Researcher: The target is a Nudix hydrolase domain-containing protein: MIAERRKWVVAWVIPKNHSAICIDDDDACWLMVRHHERGWELPGGWVEDGENSSMAALREVYEETGLLGTAVDVAIDLAEGGGDVVLVVTDDDSNPFPWPSNDDKIDEVGWCLKPPNPLAWSLDELRQFSNHDWRV

The starting design is an 84-residue minibinder: HKTKEELEKEQKEFFGRIFTAAARILSYYYRKVKSPEEAEKKADRMLDRIKEIKEAKPELLTDENYNALVAFVDGWYEKSLEKL

Predicted structure:
């Protein structure tokens, strides 16, 4: 198979000034969305014409979760299949309870302190993304 | 507690981050919206989000800066209608 793949991103979203990025840290906090078919996953989607991975991640976070954030780093091709992982920080972090998405395919959004169930991503993948040498 | 100067600096920086995010997202939408109804939906959702931020962090998003964000989104909507 030599068909080209569309560029895509996922976002690792944390509260601004949060010191613990790695999911194995005691005070880890990151954002996930629950897809109605696949389970809990990272916000993300395709990179569209006229945007780079950082812009796509910010747009997808806004569309799926409502949060406005800042893209602070990009791990190119870190996700299997050529996806970029974008570190996003947000001041928009005041809701401690899950909330609904405006995206019809996303049932809820929430800050995670531990990996939720069911996961659409393997736990090893989440660890890999969170353990990346982020420039924060 | 923060000094007046420290709070004003935080308010300016907070406004800058919110405005930049909103501007980037709306710039993308400006290129993609195809109808007045779609433009209205995008503007209304962004205004709702800005209102939620004002309610959650009223000490960081001042009335003046909130009004500036609203005017920006309204301006974006008007420009989108002119294009369509």
């Amino acid at each position: 198979m030599i068909a080209e793949r569309r560029k895509w991103v996922v976002a690792w979203v944390i509260p601004k000034n949060h010191s613990a990025i790695c999911i194995d840290d005691d005070d880890a906090c990151w954002l996930m969305v629950r897809h109605h078919e696949r389970g809990w996953e990272l916000p993300g989607g395709w990179v569209e014409d006229g945007e780079n991975s950082s812009m796509a991640a910010l747009r997808e976070v806004y569309e799926e979760t409502g949060l406005l954030g800042t893209a602070v780093d990009v791990a190119i091709d870190l996700a299997e299949g050529g996806g970029d992982v974008v570190l996003v920080v947000t001041d928009d972090d005041s809701n401690p309870f899950p909330w609904p998405s405006n995206d019809d395919k996303i049932d809820e959004v929430g800050w995670c302190l531990k990996p939720p169930n069911p996961l659409a991503w393997s736990l090893d993948e989440l660890r890999q993304f969170s353990n990346h040498d982020w420039r924060v | 507690h923060k000094t007046k100067e420290e709070l004003e600096k935080e308010q300016k920086e907070f406004f800058g981050r919110i405005f930049t995010a909103a501007a980037r997202i709306l710039s993308y939408y400006y290129r993609k919206v195809k109808s007045p109804e779609e433009a209205e939906k995008k503007a209304d959702r962004m205004l709702d989000r800005i209102k939620e931020i004002k309610e959650a962090k009223p000490e960081l998003l001042t009335d003046e800066n909130y009004n500036a964000l609203v005017a920006f989104v309204d301006g974006w909507y008007e420009k989108s209608l002119e294009k369509l």

How does it sit?

Modeller: Two binder helices cover a target helix and nearby loops. Binder Ile25, Tyr29, Arg45, Met46 and Arg49 surround target Tyr62, while binder Ala21 meets target Leu68. To one side, binder Arg17, Arg49 and Lys57 form salt bridges with the target's Asp91, Asp92 and Asp93, respectively. All structures and binding outcomes here are computed predictions, not measurements.

Researcher: Each round alters the parent, the best binder so far. What does F14W do?

Modeller: It is predicted to weaken binding. Phe14, on the binder's first helix, rests against target Asp91. The larger tryptophan may fit less well, but the variant cannot be placed reliably.

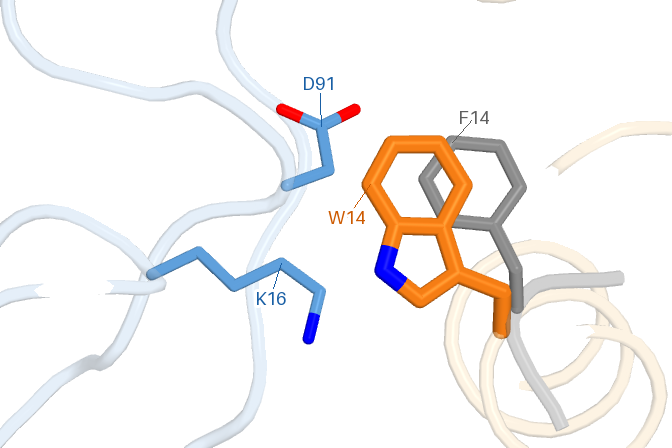
F14W beside target Lys16 and Asp91, with the old side chain gray, the new one orange and target residues blue. Only one of the repeated predictions is pictured each time, with dashes for its possible hydrogen bonds; the discussion ignores those that don't recur across predictions.

Researcher: And R49L, on the second helix?

Modeller: Predicted affinity decreases sharply. Binder Arg49 lies against target Tyr62, Gly66 and Leu68, hydrogen-bonds to the Gly66 backbone and pairs with Asp92. The new pose is uncertain, but leucine's side chain can supply neither polar interaction.

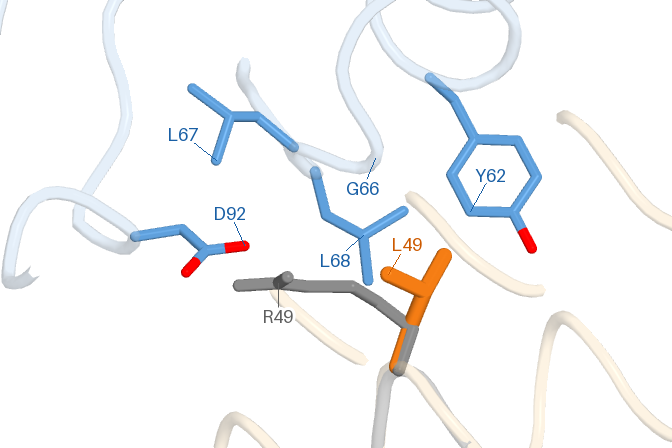
R49L overlaid on the parent's pose, with target Tyr62, Gly66 and Asp92.

Researcher: What about R45M+R49A?

Modeller: The modelled interaction gets much weaker, with no dependable pose. Binder Arg45 normally hydrogen-bonds to the backbone of target Tyr62 and Glu63. Removing both arginines probably strips away backbone anchors, though their shares cannot be separated.

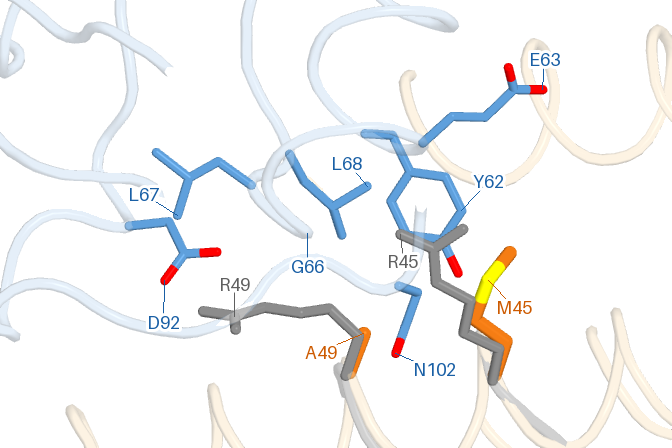
R45M+R49A overlaid on the parent's pose, with target Tyr62, Glu63, Gly66 and Asp92.

Researcher: How does Y29D fare?

Modeller: Predicted affinity is far lower. Binder Tyr29 leans on target Tyr62 and hydrogen-bonds to Glu63. Aspartate's placement is unresolved, but it lacks the ring and could repel that glutamate.

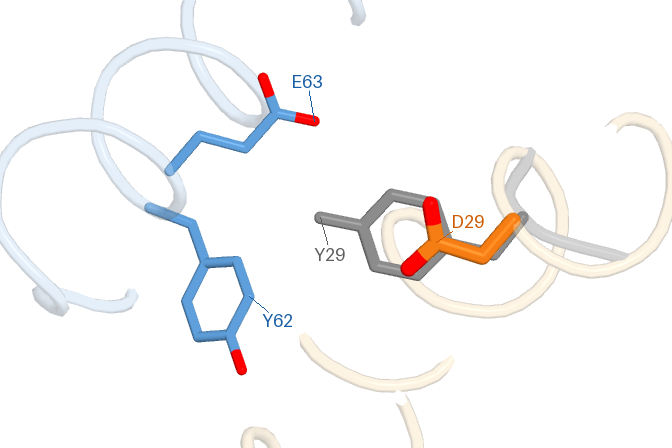
Y29D overlaid on the parent's pose, with target Tyr62 and Glu63.

Researcher: And R31L+K57E?

Modeller: Predicted affinity decreases. Binder Arg31 hydrogen-bonds to the backbone of target Gly50, whereas leucine finds no lasting partner. In a binder loop, Glu57 replaces the salt bridge to target Asp93 with neighbouring negative charges. Binder Tyr29 also slips off target Tyr62. Either swap could be responsible.

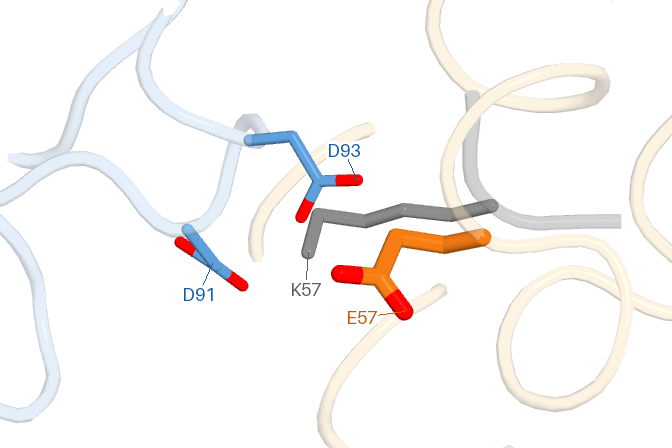
K57E beside target Asp91 and Asp93.

Researcher: What happens with A22I+R49Q?

Modeller: The pair is predicted to weaken binding greatly, and its geometry is unclear. Binder Ala22 has no regular target contact, so losing Arg49's charge and reach is a plausible cause, though this round does not isolate it.

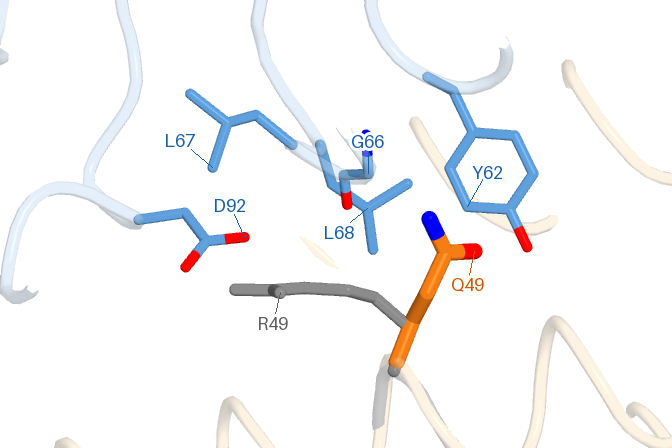
R49Q overlaid on the parent's pose, with target Tyr62, Gly66 and Asp92.

Researcher: What about A21L?

Modeller: The modelled interaction gets far weaker. Binder Ala21 sets just a methyl group against target Leu68. Leucine may crowd that spot, although no trustworthy pose shows it.

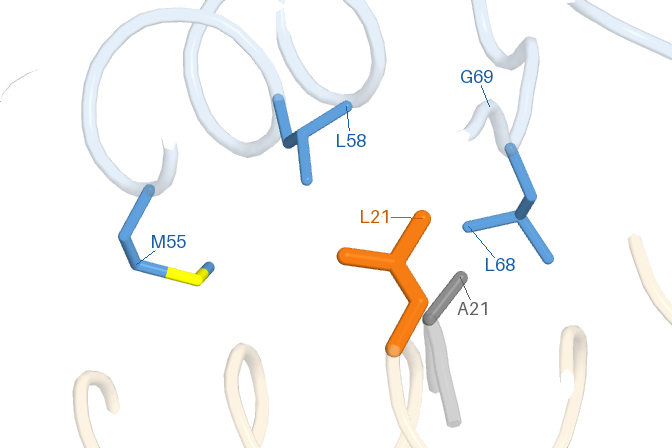
A21L among target Met55, Leu58, Leu68 and Gly69.

Researcher: And F14K?

Modeller: Predicted affinity increases, making this the parent. Like phenylalanine, lysine rests against target Asp91, with no salt bridge. Elsewhere, binder Arg24 gains contact with target Met55, binder Lys32 hydrogen-bonds to the target's Asp49 backbone, and binder Lys57 reaches target Ser94, while binder Arg49 leaves target Leu68. The gain may come from these shifts.

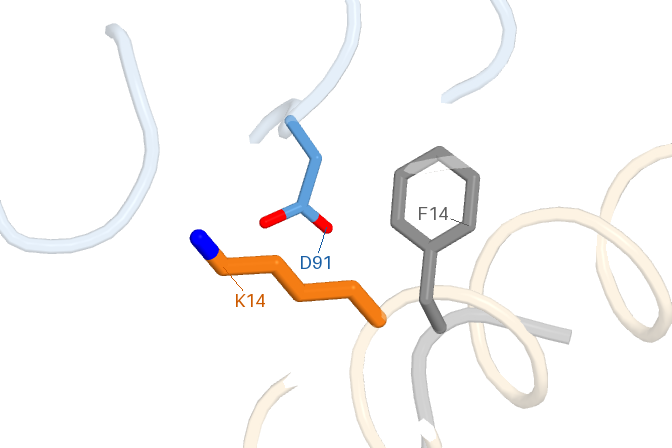
F14K beside target Asp91.

Researcher: What does R24I+A56G do?

Modeller: It is predicted to strengthen binding, and both swaps carry forward. Binder Ile24 keeps arginine's contact with target Met55, and a hydrophobic side chain plausibly suits methionine better. Binder Ala56 only grazes target Ser94, and glycine makes no persistent contact. Binder Lys32 loses its hydrogen bond. Neither swap can be credited alone.

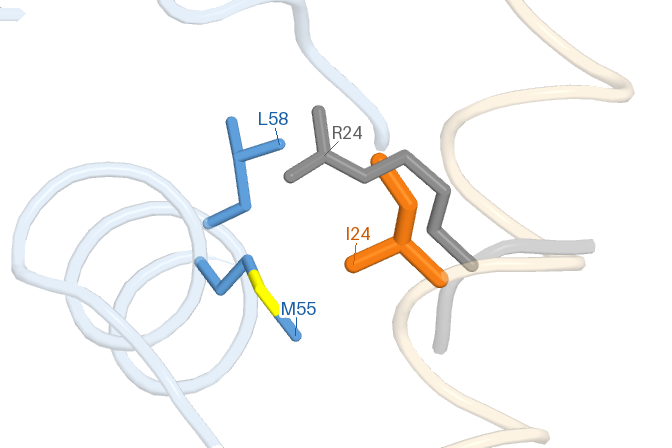
R24I beside target Met55 and Leu58.

Researcher: How about I25Y+Y28Q?

Modeller: Predicted affinity is much lower. Binder Ile25 touches target Tyr62, while binder Tyr28 spans target Glu48, Glu51 and Arg59. Without a settled pose, crowding at 25 and loss of the broad ring at 28 both remain possible causes.

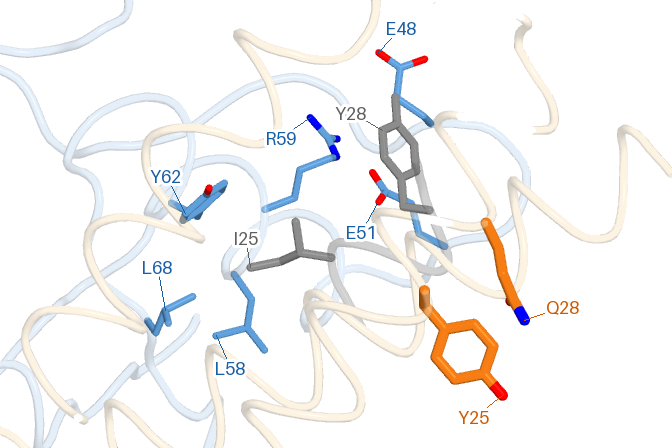
I25Y+Y28Q overlaid on the parent's pose, with target Glu48, Glu51, Arg59 and Tyr62.

Researcher: And A21H?

Modeller: Predicted affinity decreases steeply. The variant cannot be positioned with confidence, but histidine, like leucine, may need more room than alanine has beside target Leu68.

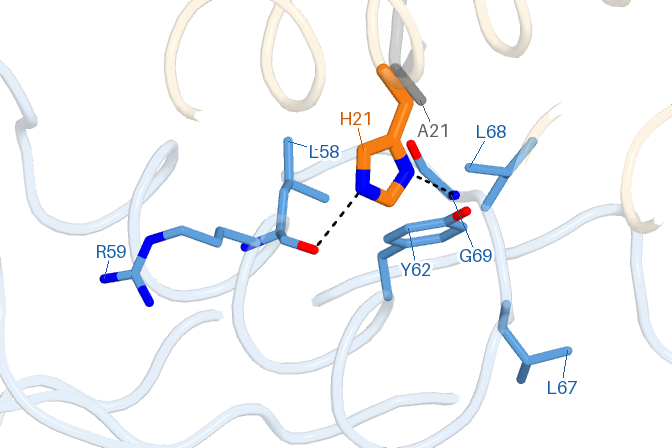
A21H among target Leu58, Tyr62, Leu68 and Gly69.

Researcher: What about R49Q alone?

Modeller: It is predicted to weaken binding severely, even without A22I. The pose is uncertain. Glutamine can donate hydrogen bonds, but being shorter and neutral, it probably cannot replace arginine across target Tyr62, Gly66 and Asp92.

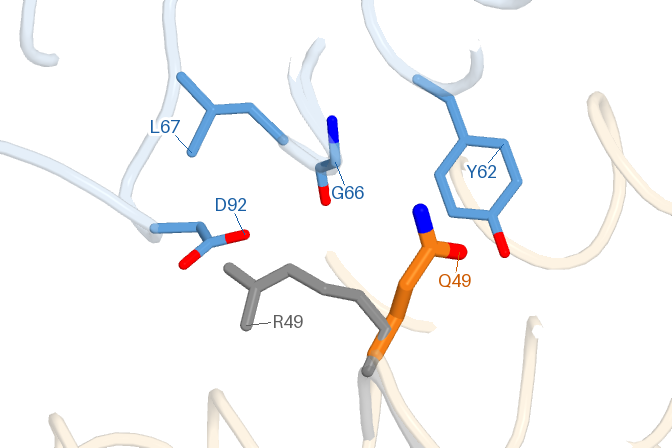
R49Q overlaid on the parent's pose, with target Tyr62, Gly66, Leu67 and Asp92.

Researcher: And I25R?

Modeller: The modelled interaction gets much weaker. Isoleucine offers target Tyr62 a compact nonpolar surface. Arginine has no reliable placement, but its length and charge may be awkward near target Leu58 and Arg59.

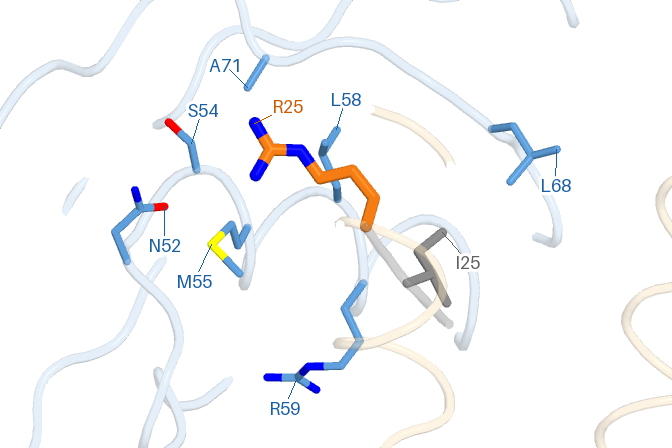
I25R overlaid on the parent's pose, with target Met55, Leu58, Arg59 and Leu68.

Researcher: How does A21Q+R31F fare?

Modeller: Predicted affinity is far lower, and no clear pose emerges. Glutamine adds bulk facing target Leu68, while phenylalanine cannot make arginine's hydrogen bond to target Gly50. Both could contribute.

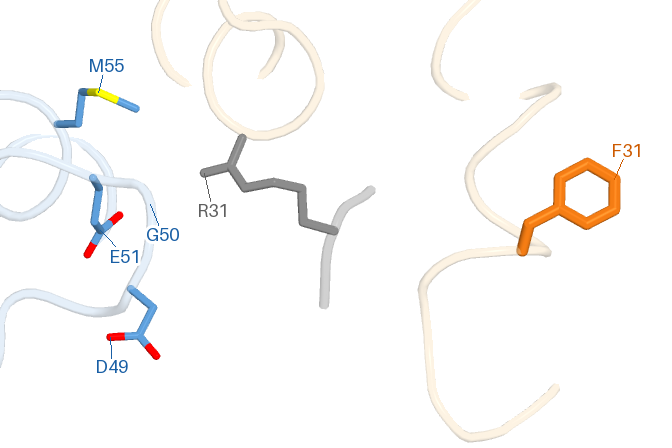
R31F overlaid on the parent's pose, with target Asp49, Gly50 and Glu51.

Researcher: What about reverting with K14F?

Modeller: Predicted affinity is higher, and this becomes the parent. Binder Lys14 by now only brushes target Asp91. Phenylalanine restores that packing, and binder Arg45 gains packing against target Glu63. Since the opposite swap is favored in the starting design, the preference may depend on R24I+A56G, but the contacts do not fully explain the reversal.

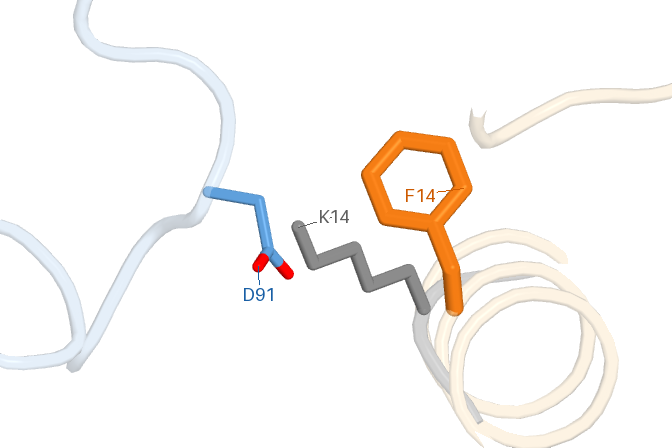
K14F beside target Asp91.

Researcher: And A21H on this parent?

Modeller: The modelled interaction gets far weaker. Histidine keeps alanine's contact with target Leu68, touches Leu58 and hydrogen-bonds to the backbones of Leu58 and Gly69. Binder Ile25 and Ile53 gain contacts too. However, binder Tyr29 comes off target Tyr62, and binder Met46 and Arg49 come off target Leu68. The new bonds apparently cannot repay the disturbed central packing.

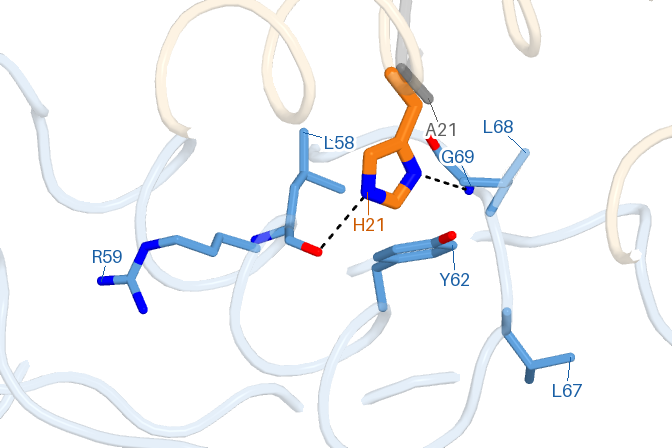
A21H among target Leu58, Tyr62, Leu68 and Gly69.

Researcher: What does Y29E do?

Modeller: Predicted affinity decreases greatly. Tyrosine's packing against target Tyr62 and Glu63, and its hydrogen bond to Glu63, give way to a glancing touch on Tyr62. Binder Arg31 also loses target Gly50, though binder Lys57 gains contact with target Asp91. As with aspartate, an acid seems a poor substitute for the ring.

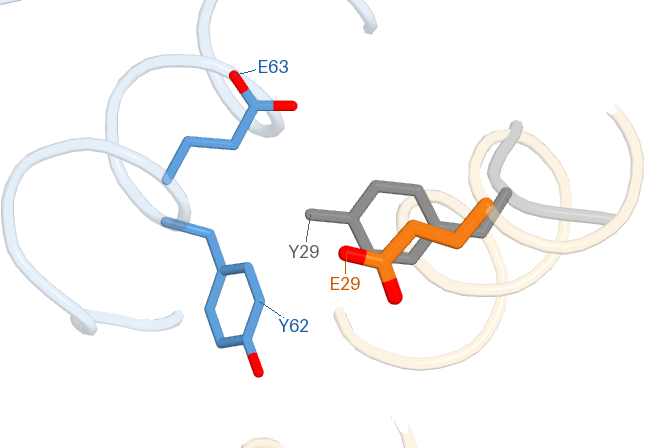
Y29E beside target Tyr62 and Glu63.

Researcher: And A21L on this parent?

Modeller: It is predicted to weaken binding substantially. Alanine's fit against target Leu68 gives way to an unresolved pose, again consistent with too little room.

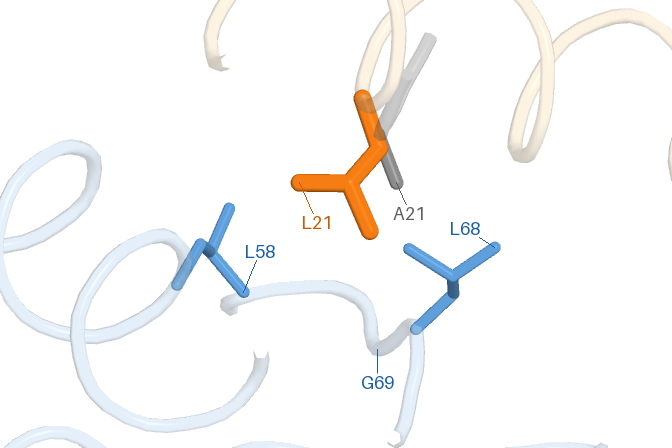
A21L beside target Leu58, Leu68 and Gly69.

Researcher: Which design is best overall?

Modeller: The one carrying R24I+A56G, with phenylalanine back at binder position 14. Its predicted affinity is far higher than the start's, and its interface is modelled confidently. Its sequence is: HKTKEELEKEQKEFFGRIFTAAAIILSYYYRKVKSPEEAEKKADRMLDRIKEIKEGKPELLTDENYNALVAFVDGWYEKSLEKL

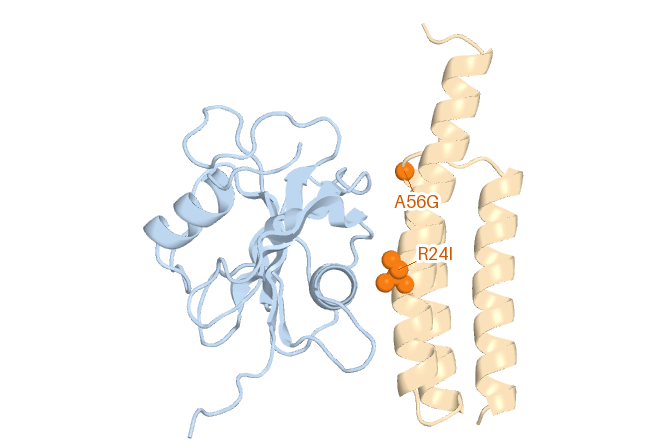
The final complex, with the target pale blue, the binder pale orange and side chains differing from the start as orange spheres.

Researcher: So what does this target want from a binder?

Modeller: The predictions favor a close fit around target Tyr62 and Leu68. On the binder, that means a small Ala21, a compact hydrophobic Ile25, and Tyr29 with its ring and hydroxyl. Binder Arg45 and Arg49 combine packing with hydrogen bonds to the target backbone. Arg49's salt bridge is absent from the final model, so its value may go beyond charge.

Around that centre, the favored binder sets Ile24 on target Met55, Tyr28 across target Glu48, Glu51 and Arg59, and Arg31 at target Gly50. Its Arg17 and Lys57 offer positive charge to the target's acidic loop. Binder position 14 takes phenylalanine or lysine depending on context.

The predictions argue against tryptophan at 14, extra bulk at 21, arginine at 25, acids at 29 and shorter neutral residues at 49. Less certainly, since it comes from a paired swap, they also disfavor an acid at 57 facing target Asp93.